Q: A tryptophan sits among the helical residues of this site on phosphomannomutase from Campylobacterales. What does a minibinder need to fit around it?

The target sequence is MKRIIIEDKIFELSQIKQLYPAVEVFTGINDEVTQISLEWMDMESKGRVEVKRYAIFIVFKDDAKISFYYESREKLNIALKNIILK

The starting binder is ESLLERILRRGVEAFIRASEEFFRRFERAGRGEEFEESFERYRRDVEAMTPEERRGSTPYNRLLARLVEQQ

Folding the sequences together gives this model.
């Protein structure tokens, strides 16, 4: 039985459907946000979107969702490096 | 393909398929023309990647490689 540890929380791999990072960015209307991939963020000219926060999302097989939020790309990258497979 | 590899791959694939909805939010904000070329380039580049290129192309895919190695 395999487990994954993210931010000191333990999750059963068999119950996870998806695990992925993302960036929440402002659309430009009031406080509306949308999500973009790290890939699009890296390909996009810096400064064209305003980042609200970075995230790690876990979607479970029952479609429940857990979110971890980070204030910077550096903190997100550290969190990703610290993920442990047991 | 291991269970972990499948979980991580599904996240990337689902996000790519949902990216059109994310772009539509920029359209509703009146910024569609600003990002149209960037979004089309992103979609085309991602669709053209081989599985090997995807594994090495992002912090997410590098995380996948490290975690699989730990198995």

A: That tryptophan, target W40, meets the binder's second helix, while the first and fourth helices cover neighboring surface. Every structure and binding outcome here is a computed prediction, not a measurement. Each trial is compared with the reference, the best design so far.

Q: What comes of F15A, S38R, F39Y and L63E in the binder?

A: The calculation favors them, and they become the reference. In the first helix, A15 trades target Q35 and I36 for Y20, and binder S19 reaches the backbone of target S37, perhaps because there is more room. R38 gives up hydrogen bonds to target W40 and E44, Y39 settles against W40, and E63 exchanges target I83 for K81. No single mutation can take the credit.

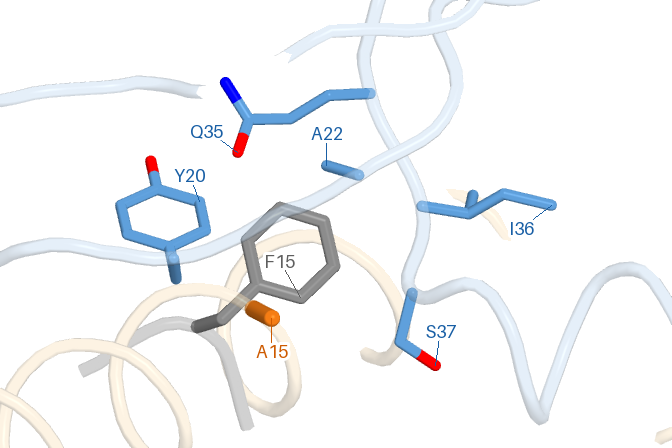
F15A, with the old side chain gray, the new one orange, and target Y20, Q35, I36 and S37 blue. Throughout, dashed lines are the polar contacts of just the one model drawn; the discussion ignores those that don't recur across predictions.

Q: And G11I, Y39L and Q70E?

A: They are strongly disfavored, leaving no reliable model of the complex. G11 in the first helix lies close to target Q18, L19 and Y20, so isoleucine may not fit. The binder also loses the Y39 ring that meets target W40.

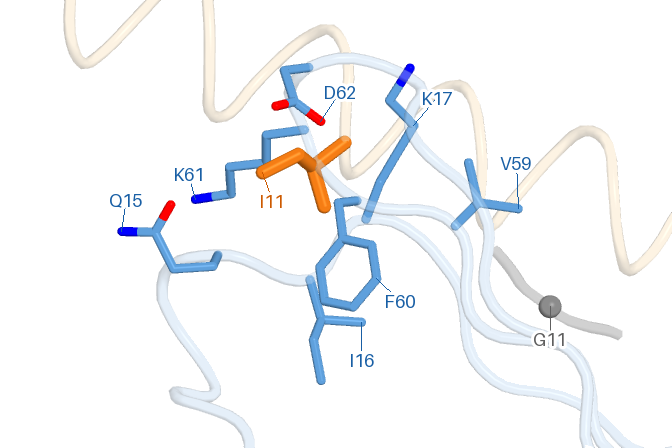
G11I laid onto the reference pose, near target I16, K17 and F60.

Q: How about L4E, G11T and R38M?

A: The calculation heavily disfavors these too, and cannot place the binder with confidence. E4 puts a charge where leucine covers hydrophobic target L13 and L85, and position 11 again gains a branched side chain. Either could be responsible.

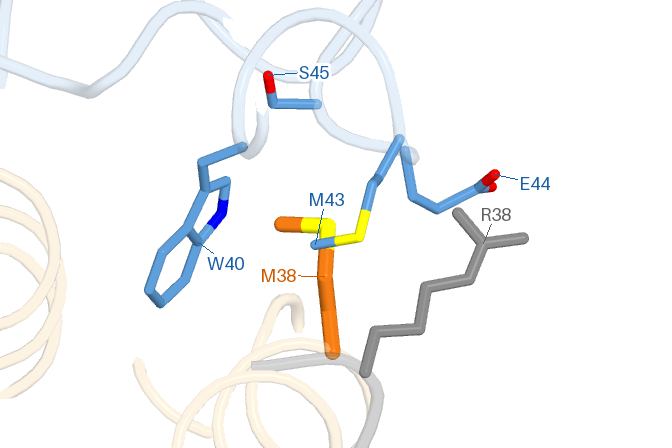
R38M beside target W40, M43 and E44.

Q: What do L3E, R10G and F23Y do?

A: They are neither favored nor disfavored, so the reference stays. Along the first helix, E3 still meets target L13, G10 swaps packing for a backbone hydrogen bond to target Q18, and Y23 leaves target I36 and W40. Binder F22 picks up W40, possibly compensating.

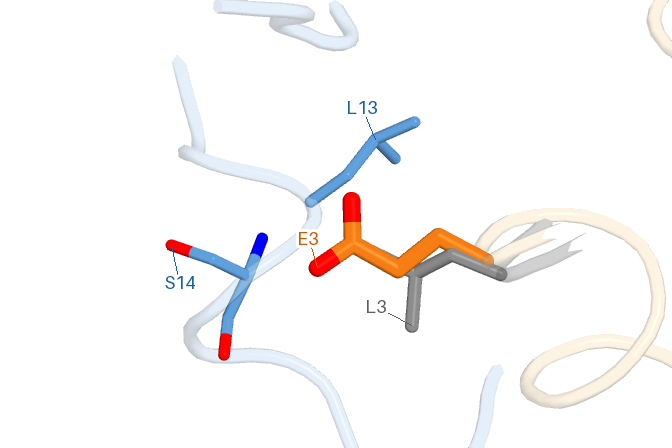
L3E beside target L13 and S14.

Q: What about D45R and Y60E?

A: This pair is strongly favored and carried forward. In the fourth helix, E60 keeps tyrosine's contacts with target P21 and L38, and adds L76, L80, a salt bridge to R73 and a hydrogen bond to N77. R45 reaches target M43, where aspartate has no steady partner. The new charge pair is a plausible cause, though it is not isolated.

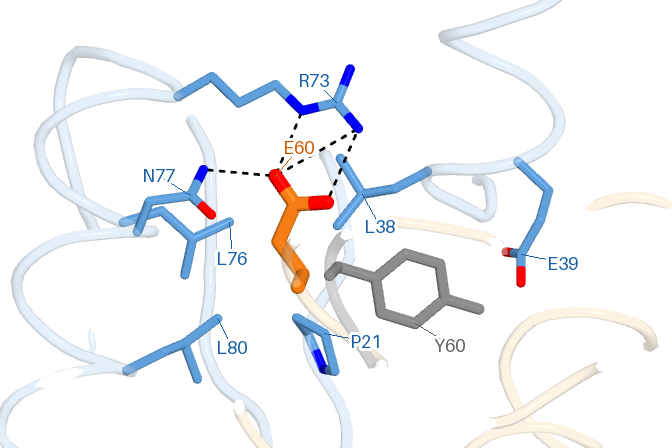
Y60E among target P21, L38, R73 and N77.

Q: And L64V with R66K?

A: The prediction hardly moves. V64 still rests on target P21 and L80. K66 drops arginine's hydrogen bonds to the backbone of target L80, K81 and I83, suggesting that they add little.

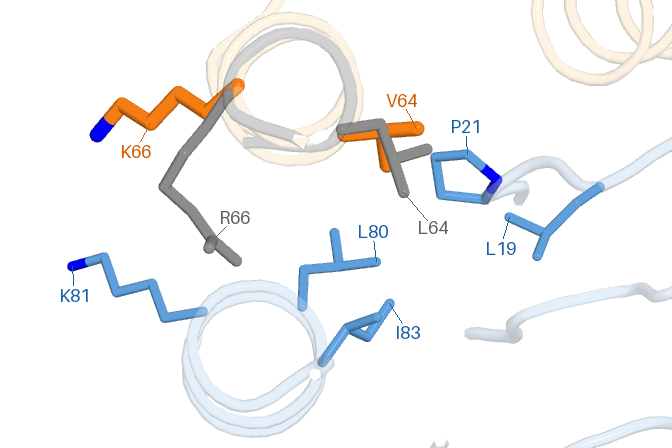
L64V and R66K near target P21, L80, K81 and I83.

Q: How do F22A, R38S and E63D fare?

A: They are favored, giving a new reference. S38 regains its hydrogen bonds to target W40 and E44; arginine's salt bridge to E44 goes, but so does its likely repulsion from target R48. D63 forms a salt bridge with target K81. A22 keeps only target T34 from a broad patch, while binder F26 moves onto target W40.

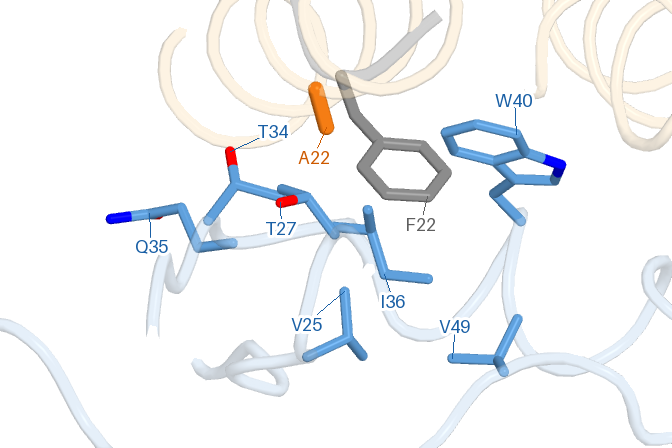
F22A facing target V25, T27, T34 and W40.

Q: What follows from R41Q and R45H?

A: The calculation has no real preference. In the second helix, Q41 loses a hydrogen bond to the backbone of target M43, and H45 lies against that methionine as arginine does.

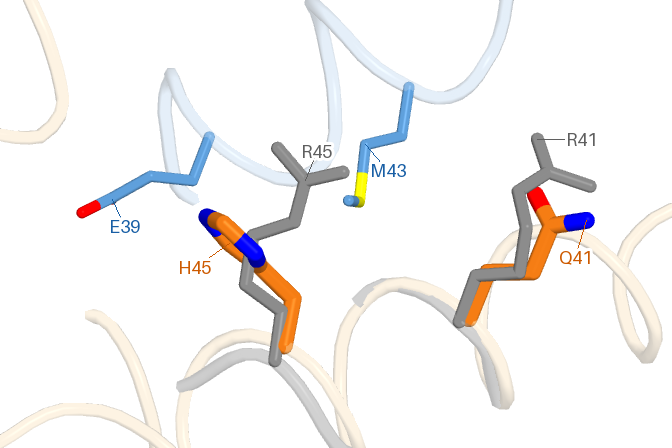
R45H and R41Q near target E39 and M43.

Q: And R17I with R66W?

A: The result is about level. R17 only grazes target Q18, so isoleucine has little to lose. W66 has no steady partner, again suggesting that the R66 hydrogen bonds are dispensable.

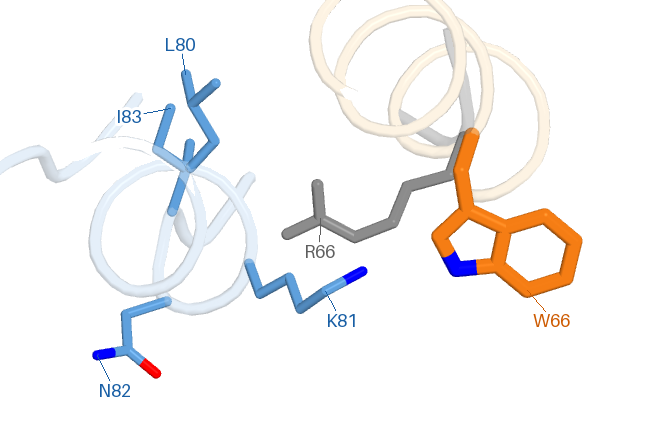
R66W near target L80, K81 and I83.

Q: What about R10Y, R41I and D63Y?

A: These come out even. Y10 keeps target K17 and Q18, and I41 loses the bond to target M43. Y63 replaces the salt bridge with packing against target N77, L80 and K81, which may be a fair exchange.

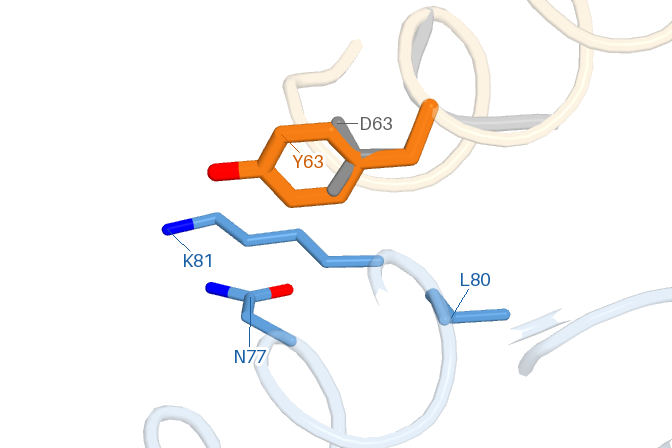
D63Y beside target N77, L80 and K81.

Q: How do R31K, S38Q, T58R and D63L compare?

A: They are disfavored by a wide margin. K31 loses the backbone of target R48, and the longer Q38 bonds to target M43 instead of W40 and E44. Loop residue R58 leaves target L38 and E39, and L63 cannot pair with target K81. The cost may be spread across these losses.

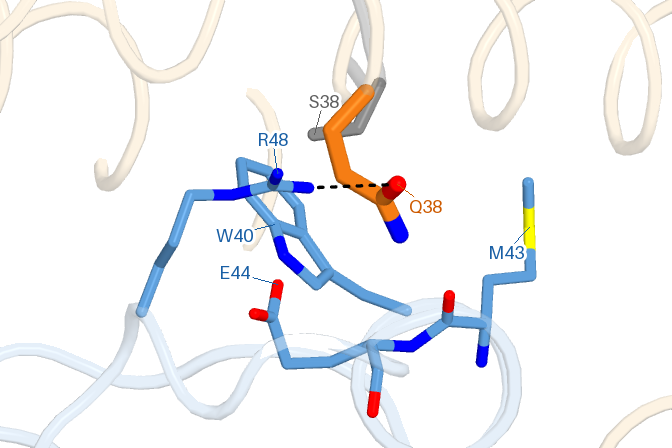
S38Q among target W40, M43 and E44.

Q: And A15V, Y39F, Y42Q and L64A?

A: The calculation strongly disfavors the set. V15 and F39 keep their partners, so suspicion falls on the others. Q42 removes a ring from beside target W40 and bonds to E39 instead of S37, while A64 seems too short to reach target L19, P21 and L80.

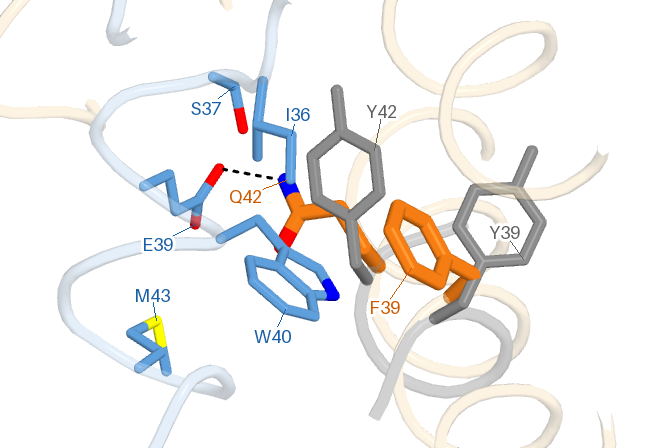
Y42Q and Y39F near target S37, E39 and W40.

Q: What do R25L and L64I give?

A: They make little difference. L25 trades a salt bridge with target E32 for contact with T34. I64 loses target L19 but still offers a hydrophobic surface to P21 and L80.

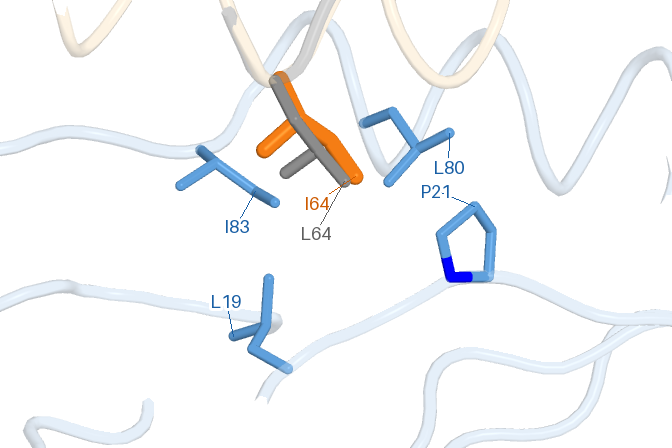
L64I facing target L19, P21 and L80.

Q: How about I7V, L8I and R41A?

A: Neither design is favored over the other. The smaller V7 retains target I16, Q18 and L19, though not L13 or K17. I8 only brushes target L19, as leucine does, and A41 gives up the bond to target M43.

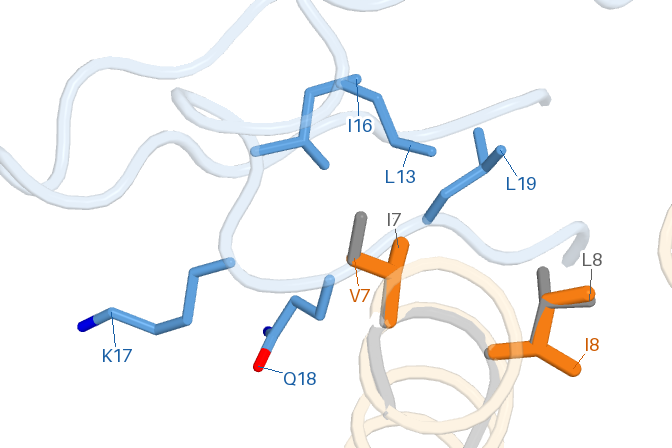
I7V and L8I near target L13, I16 and L19.

Q: And F26G with L64F?

A: That pair is heavily disfavored. G26 removes a ring from target T27 and W40, and glycine may also loosen the first helix. Binder F35 loses target E44 and R48. F64 retains the same partners as the tolerated isoleucine, which points toward G26, although crowding by the larger ring remains possible.

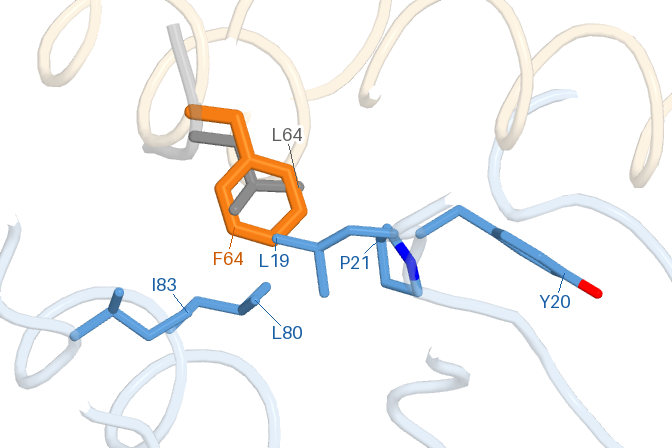
L64F facing target L19, P21 and L80.

Q: What happens with L3K, I7M and Y39F?

A: The outcome is essentially unchanged. K3 leaves target L13, but M7 covers most of isoleucine's patch. F39 still meets target W40, so the tyrosine hydroxyl appears unnecessary.

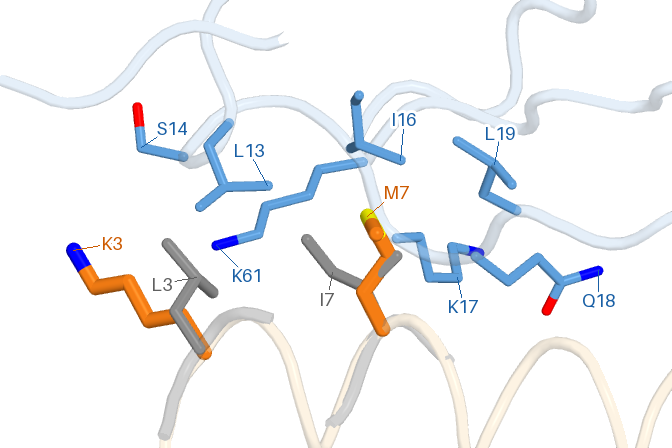
I7M and L3K near target L13, S14, I16 and L19.

Q: And L4Q, S19Y, R31E and R41I?

A: They are strongly disfavored, with no dependable arrangement to inspect. In the reference, L4 covers target L13 and L85, the small S19 bonds to target S37, and R31 donates hydrogen bonds to the backbone of target T27 and R48. Polarity, bulk and reversed charge, respectively, could spoil these. R41I is tolerated in an earlier trial.

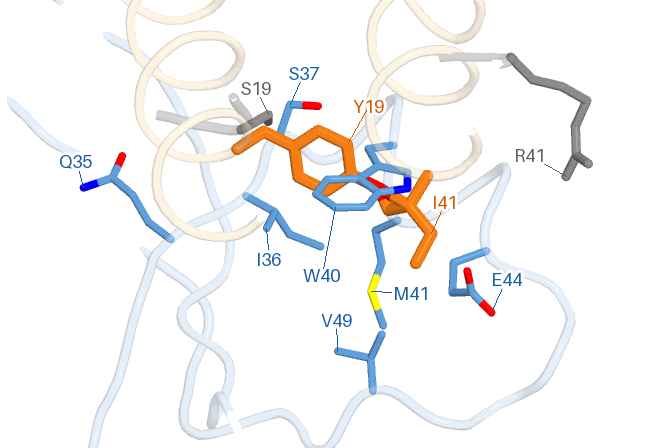
S19Y and R41I laid onto the reference pose, near target S37, W40 and E44.

Q: What about V12P, S19D, D63E and Q70E?

A: The calculation disfavors them. D19 keeps the bonds to target S37, E63 loses the salt bridge to target K81, and E70 loses a marginal contact with target L85. Proline may distort the first helix, which would fit binder A15 coming away from target Y20 and S37.

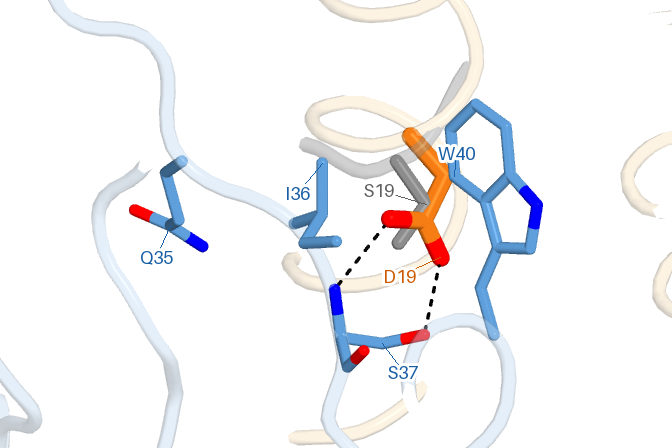
S19D beside target I36, S37 and W40.

Q: How do A14L and A18T fare?

A: They are on a par with the reference. In the first helix, L14 adds target Q18 to Y20 and T18 stays on target Q35, so the extra bulk seems to fit without helping.

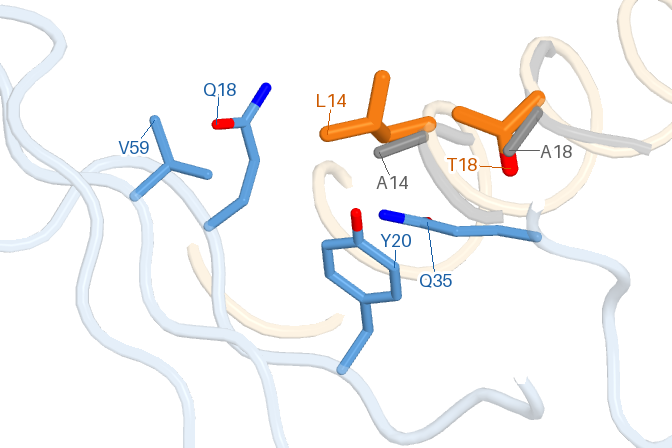
A14L and A18T near target Q18, Y20 and Q35.

Q: Which design is best overall?

A: It carries F15A, F22A, F39Y, D45R, Y60E and L63D, with serine back at position 38, and the calculation strongly favors it over the start. Its sequence is ESLLERILRRGVEAAIRASEEAFRRFERAGRGEEFEESYERYRRRVEAMTPEERRGSTPENRDLARLVEQQ

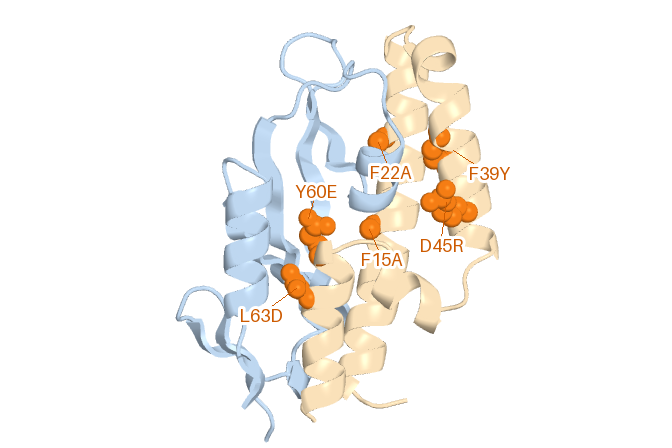
The final complex, with the target pale blue, the binder pale orange and side chains that differ from the start as orange spheres.

Q: So what does this target want from a binder?

A: The mutations come in groups, so individual roles are inferred. The predictions favor surrounding target W40 with aromatic rings at binder positions 26, 39 and 42, and small hydrogen-bonding serines at 19 and 38. They favor hydrophobic side chains at binder positions 4, 7 and 64 against target L13, L19, P21 and L80, glutamate at 60 facing target R73, and arginine at 31 reaching the target backbone. Binder positions 3, 10, 25, 41 and 66 tolerate change.

The predictions disfavor designs that enlarge binder G11, make L4 polar, shrink L64 to alanine, strip the rings at 26 or 42, or put proline in the first helix.